The target is a tetratricopeptide repeat protein from Clostridium tyrobutyricum, possibly just one domain of it.

Target sequence: MNNFDIGKCFFSLGNYQKAINCFKLVPDNFDKYNDSLYFRAFCLVKLNQSREALRILKTLLNAGYMGYNEDFSCFIYNIGFLYCKLGYIKKAYLYMKYALACDNNSLEFIPNMLKVENIVLGIHQNRQL

Starting nanobody, numbered sequentially along the chain: QVQLQESGGGVVGPGGSLRLACAFSGRSFSNYMMAWFRQTPGEERDFVAAIPWSGGITSYGDFVEGRFTITRDNAKNTVNLQMNFLKPEDTADYYCAAKNLLLFGSGYSYWGQGTQVTVSS

A model of the two together, with the target as the first chain:
Amino acid sequence: MNNFDIGKCFFSLGNYQKAINCFKLVPDNFDKYNDSLYFRAFCLVKLNQSREALRILKTLLNAGYMGYNEDFSCFIYNIGFLYCKLGYIKKAYLYMKYALACDNNSLEFIPNMLKVENIVLGIHQNRQL
Amino acid sequence: QVQLQESGGGVVGPGGSLRLACAFSGRSFSNYMMAWFRQTPGEERDFVAAIPWSGGITSYGDFVEGRFTITRDNAKNTVNLQMNFLKPEDTADYYCAAKNLLLFGSGYSYWGQGTQVTVSS
Repeated sequence: MNNFDIGKCFFSLGNYQKAINCFKLVPDNFDKYNDSLYFRAFCLVKLNQSREALRILKTLLNAGYMGYNEDFSCFIYNIGFLYCKLGYIKKAYLYMKYALACDNNSLEFIPNMLKVENIVLGIHQNRQL
Repeated sequence: QVQLQESGGGVVGPGGSLRLACAFSGRSFSNYMMAWFRQTPGEERDFVAAIPWSGGITSYGDFVEGRFTITRDNAKNTVNLQMNFLKPEDTADYYCAAKNLLLFGSGYSYWGQGTQVTVSS
């Protein structure tokens, strides 16, 4: 098994630090290198290091990464999710809308997108008055 | 989009066995955690079992007590639940569900129509 496959095994076990250590051993000239960065970001989110995870995802976006197994809508949604977690609500909304535009039938994005939309529109706060 | 179809339910006596299957289509199967839930009328859904990727990590509801085994076949896009030593309490509708492992904050977004398991005493 290569270090990318070993890293994914530790990730599925919930051993995120060991998974990161394996993903860091993937050479930058291998076809799985960008996937290894993406999975490192997943591990970092699980370790409550969302700012570093977002930095990795933005680097991948700038490099033209199309998502794991070409799931671009999921990749863009995840950037939006991290912006939301870090308090950048308007950016989160824009990325989540873009993800939904790439995959109109996805039920996976709608719950969190609606929460973010309500914050942007101020609807929930108005009802408290 | 993602579609799930369960099969393999039926009627069996106490102590018997059944093997449920779930066919997955519409997206890349390898990105999804697959799970089984069950529900009796008037009650909330109970977690039965889950399996991410094609790896050795499985999880089970406490009531399973080692009697059920979840497996997946990524080549056939199927998930199975082998149920052994069935009890009348296992009588329920069994649902296959899918969660995108690569989506932050995701839940089980896709569900099948269910397959009935009846354990008559």

Every structure and outcome here comes from computational prediction, and none from an experiment.

## Design 1: L103A

We begin in the nanobody's CDR3, where L103 rests against the target's C74, Y77, E108 and F109. Now, when it comes to L103A, predicted binding gets better.

Alanine keeps Y77 and E108, while the binder's R27 and W53 reach target S106 and K8, respectively. Perhaps the smaller side chain lets the nanobody settle more comfortably. This becomes the current lead.

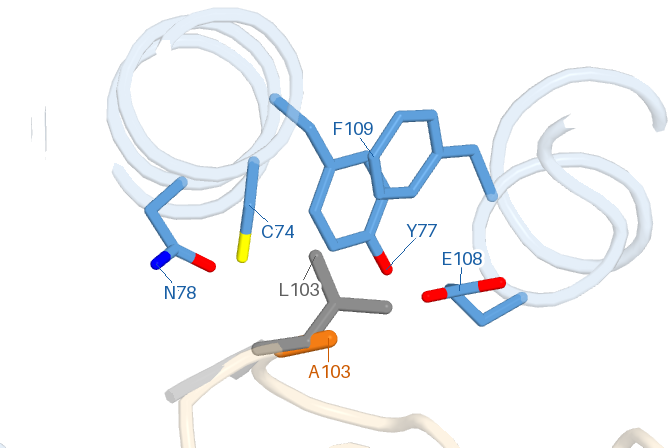
L103A near target C74, Y77, E108 and F109, with the old side chain gray, the new one orange and target residues blue. The close-ups each come from a single predicted structure, whose polar contacts are dashed; the description keeps to bonds found in a majority of the models.

## Design 2: L102K/G105D/Y110L

In CDR3, L102 lies against target F39, F42 and Y68, G105's backbone hydrogen-bonds to N112, and Y110 touches L107 and E108. After L102K/G105D/Y110L, the binder shows a large loss in predicted affinity relative to the current lead.

No reliable pose emerges. Placing a charge among aromatic rings could be costly, but we cannot separate the three replacements.

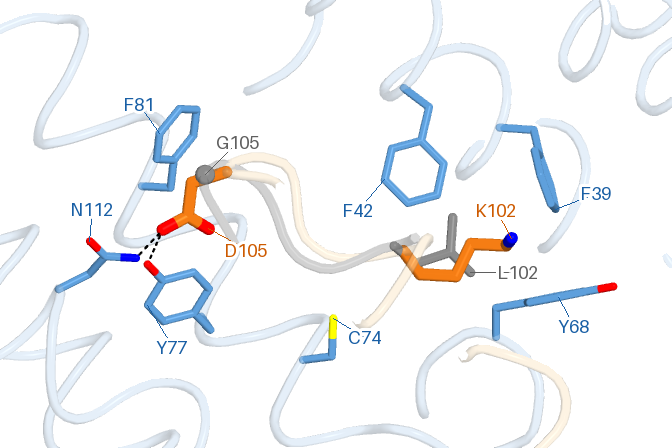
L102K and G105D, with target F39, F42, Y68 and N112.

## Design 3: Y110F

The binder's Y110 both contacts and hydrogen-bonds to target L107 and E108. If Y110F is introduced, the computed verdict for binding is essentially no change.

Phenylalanine loses the hydrogen bonds but keeps the packing, suggesting that the ring matters more than the hydroxyl. We keep tyrosine.

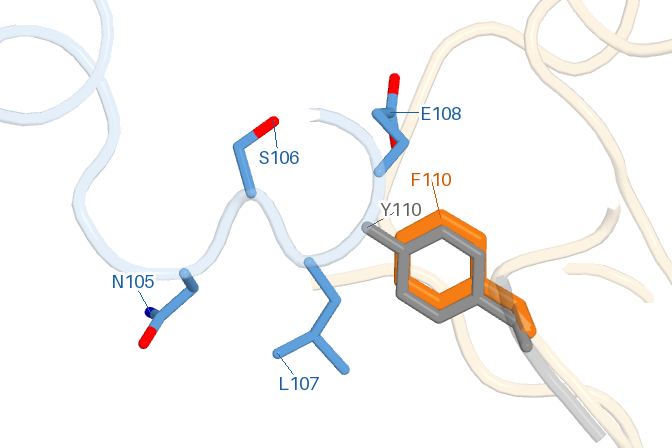
Y110F beside target L107 and E108.

## Design 4: L102M

Besides touching the target's aromatic patch, L102 hydrogen-bonds through its backbone to target N78. Versus the current lead, the L102M variant is predicted to be an equally good binder.

Methionine preserves these contacts and adds Y38, though the binder's S30 and W53 lose contacts elsewhere. A flexible hydrophobic chain seems an adequate substitute, but leucine stays.

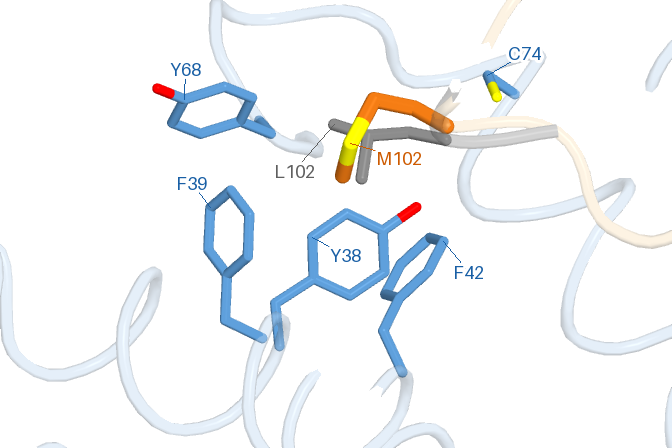
L102M among target Y38, F39, F42 and Y68.

## Design 5: G55S/L102S/A103L

G55, in CDR2, has no consistent partner, L102 occupies the aromatic patch, and A103 touches target Y77 and E108. Modelled binding after G55S/L102S/A103L deteriorates sharply.

The nanobody cannot be placed with confidence. Serine probably covers the aromatic patch poorly, and A103L reverses our earlier gain, though neither can be blamed alone. The current lead stands.

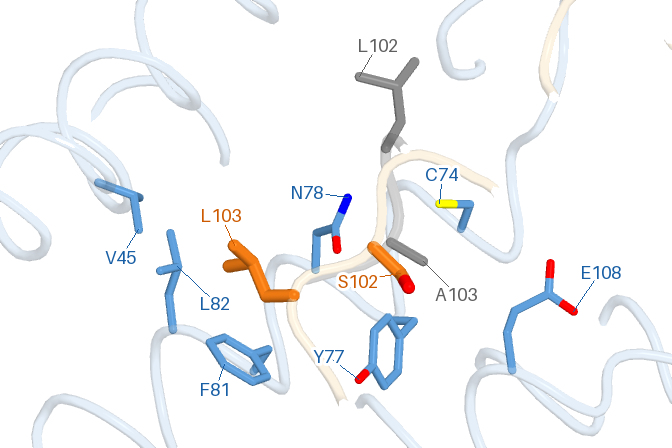
A103L and L102S laid onto the earlier design's pose, with target C74, Y77, N78 and E108.

## Design 6: N100R

N100, in CDR3, hydrogen-bonds to two acidic target residues, D71 and E108. Now, when it comes to N100R, binding is expected to get better.

Arginine forms salt bridges with target D71, D103 and E108, hydrogen-bonds to S73 and S106, and leans on C74. A long, positive side chain suits this acidic cluster, apparently outweighing contacts lost by the binder's R27 and S30. We carry N100R forward.

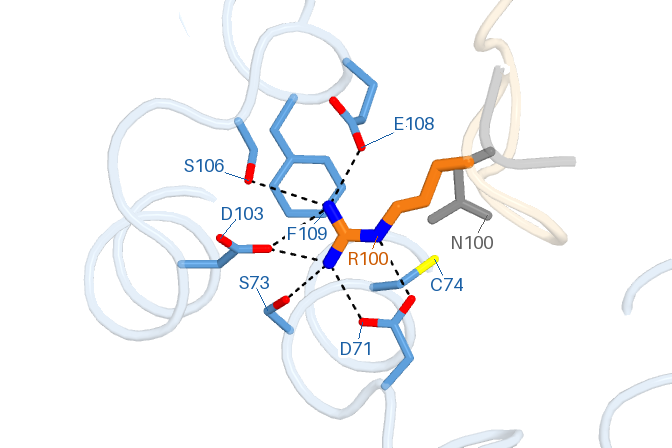
N100R with target D71, S73, D103, S106 and E108.

## Design 7: S109T

The binder's S109 sits against target L107 and E108. After S109T, the binder shows predicted parity in affinity with the current lead.

Threonine touches the same residues, so its extra methyl seems to add little, and the binder's F104 loses a backbone hydrogen bond to target Y77. Serine stays.

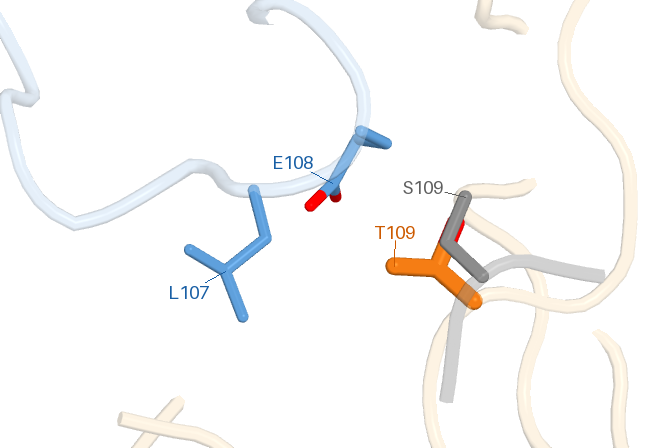
S109T beside target L107 and E108.

## Design 8: N31Y/I57V/F104L

N31, in CDR1, touches target D71, and I57, in CDR2, touches C9, S12 and L13. F104, in CDR3, nestles among target F42, V45, L57, N78, F81 and L82. If N31Y/I57V/F104L is introduced, the predicted verdict is improvement.

Y31 spreads across the target's N69, E70 and D71, hydrogen-bonding to the E70 backbone, and neighboring S30 engages N69. V57 gives up S12, while L104 keeps its pocket except for target L57. Broader coverage of the target loop is a plausible explanation, although tyrosine's effect is not isolated. All three enter the current lead.

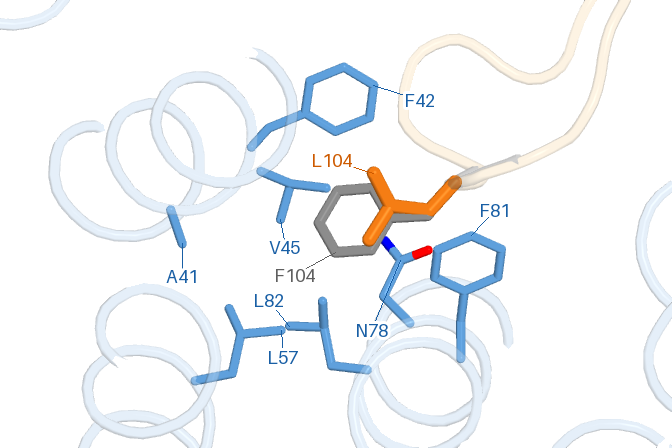
F104L among target F42, V45, L57, F81 and L82.

## Design 9: G55F/L102F/A103M

The binder's G55 grazes target K8, L102 contacts F11, Y38, F39, F42 and Y68, and A103 now only brushes its surroundings. Versus the current lead, G55F/L102F/A103M is predicted to be the weaker binder.

F55 meets K8, F102 loses Y38, and M103 presses against C74, Y77, E108 and F109. Meanwhile, the binder's R100, L104 and S106 each lose a contact. The added bulk may displace CDR3, and we discard the combination.

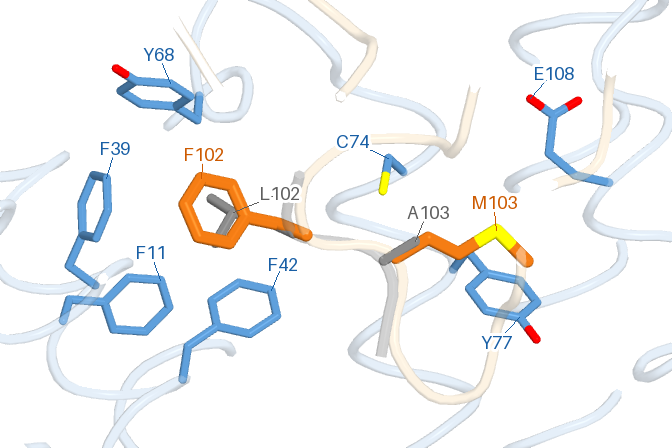
L102F and A103M, with target F39, F42, Y68, Y77 and E108.

## Design 10: V57I

The binder's V57 rests on target C9 and L13. Computed binding after V57I remains comparable.

Isoleucine has the same partners, so either branched side chain seems sufficient, and I57V probably contributed little to design 8. We keep valine.

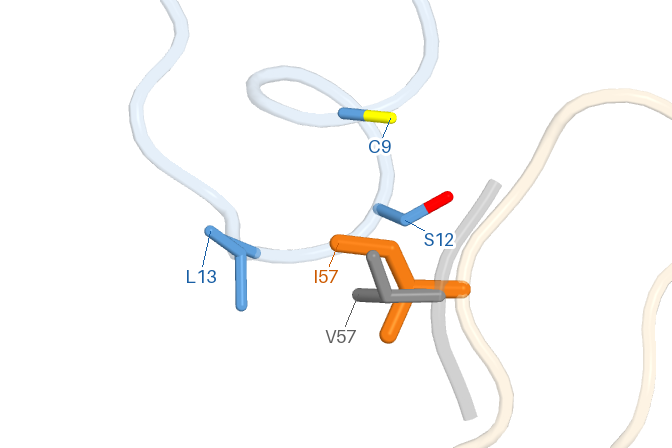
V57I beside target C9, S12 and L13.

## Design 11: R27H/Y32L/L102Y

In CDR1, R27 forms a salt bridge with target D103 and Y32 hydrogen-bonds to E108, while CDR3's L102 covers the aromatic patch. Now, when it comes to R27H/Y32L/L102Y, predicted binding gets much worse.

H27 merely skims target N105, L32 finds no lasting partner, and Y102 loses Y38. The binder's S30 and Y31 also lose hydrogen bonds. Weakened CDR1 anchoring is a likely contributor, and the current lead stays.

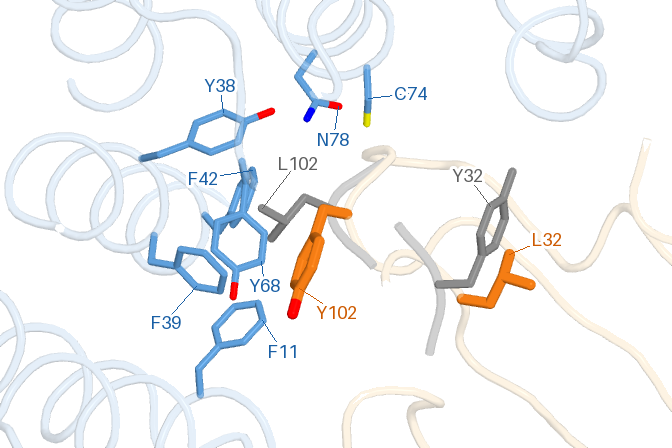
L102Y and Y32L, with target F11, Y38, F39, F42 and Y68.

## Design 12: R27K/G56A/A103P

R27 pairs with target D103, G56 in CDR2 lightly touches K8, C9 and S12, and A103 sits loosely near Y77 and E108. After R27K/G56A/A103P, the binder shows a large loss in expected affinity.

The prediction yields no trustworthy complex. Proline might distort CDR3, or losing glycine might strain CDR2, but we cannot tell which replacement matters. None is kept.

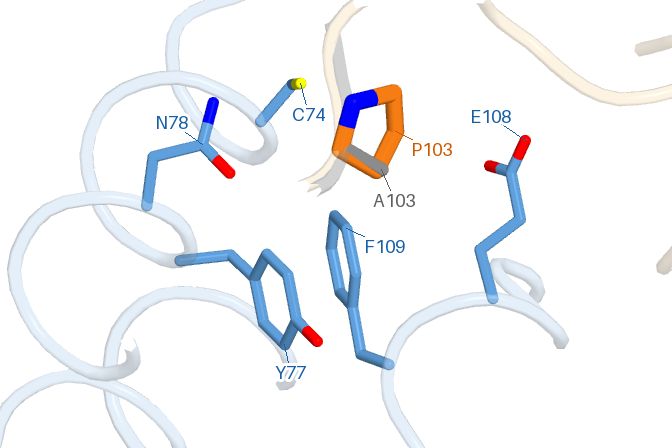
A103P with target C74, Y77, N78, E108 and F109.

## Design 13: S54L

S54, in CDR2, makes only glancing contact with target K8 and Y68. If S54L is introduced, the computed verdict is impairment.

Leucine still only grazes K8, while the binder's V57, R100 and S106 lose packing. The larger side chain may nudge the nanobody out of position without finding a pocket. Serine stays.

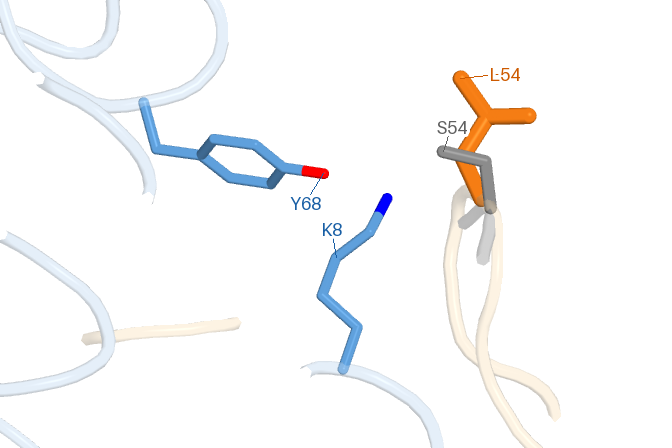
S54L near target K8 and Y68.

## Design 14: G55T

Next door, the binder's G55 hardly reaches target K8. Versus the current lead, G55T is predicted to bind about equally well.

Threonine makes no persistent contact, which probably explains the tolerance. The binder's W53 gains target K8 and F39, while its S106 loses packing against E108. We keep glycine.

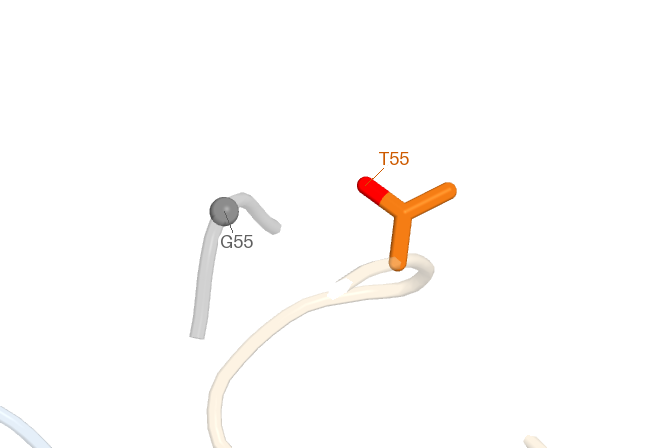
G55T with the old binder laid onto the new pose, and no target residue close enough to draw.

## Design 15: S30T/Y31V/L102I

The binder's S30 engages target N69, Y31 spans N69 to D71, and L102 sits in the aromatic patch. Predicted binding after S30T/Y31V/L102I deteriorates.

T30 scarcely reaches N69, V31 retains only D71, and I102 loses F11. Contacts gained elsewhere apparently fail to compensate. This fits a role for the CDR1 grip on the target loop, without proving it, and the variant is dropped.

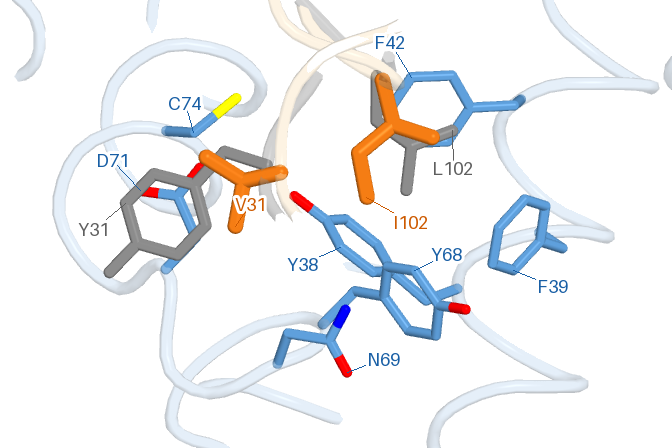
L102I and Y31V, with target F39, F42, Y68, N69 and D71.

## What this target wants

The best overall is design 8, which carries N31Y/I57V/N100R/L103A/F104L and is predicted to bind far better than the starting nanobody.

Its sequence is: QVQLQESGGGVVGPGGSLRLACAFSGRSFSYYMMAWFRQTPGEERDFVAAIPWSGGVTSYGDFVEGRFTITRDNAKNTVNLQMNFLKPEDTADYYCAAKRLLALGSGYSYWGQGTQVTVSS

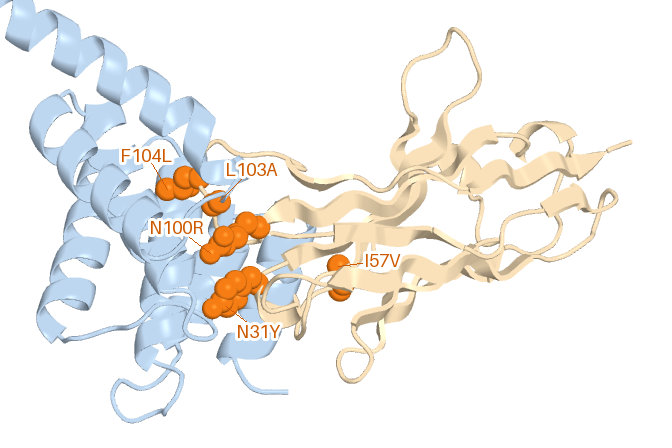
The final complex, with the target pale blue, the binder pale orange and side chains changed from the start as orange spheres.

The predictions favor arginine at binder position 100, facing the target's acidic D71, D103 and E108, and a small alanine at 103. These gains each come from a single replacement. They also favor hydrophobic side chains on the target's helices: leucine or methionine at 102, leucine at 104, and valine or isoleucine at 57.

Around that core, the favored design has R27 and Y32 bonding to acidic target residues, S30 and Y31 holding the loop from N69 to D71, and an aromatic ring at 110, where the hydroxyl appears optional.

The predictions argue against leucine at 54. They also discourage charged, small polar or aromatic residues at 102, bulk or proline at 103, and stripping CDR1 of its polar contacts, although those warnings rest largely on combined replacements.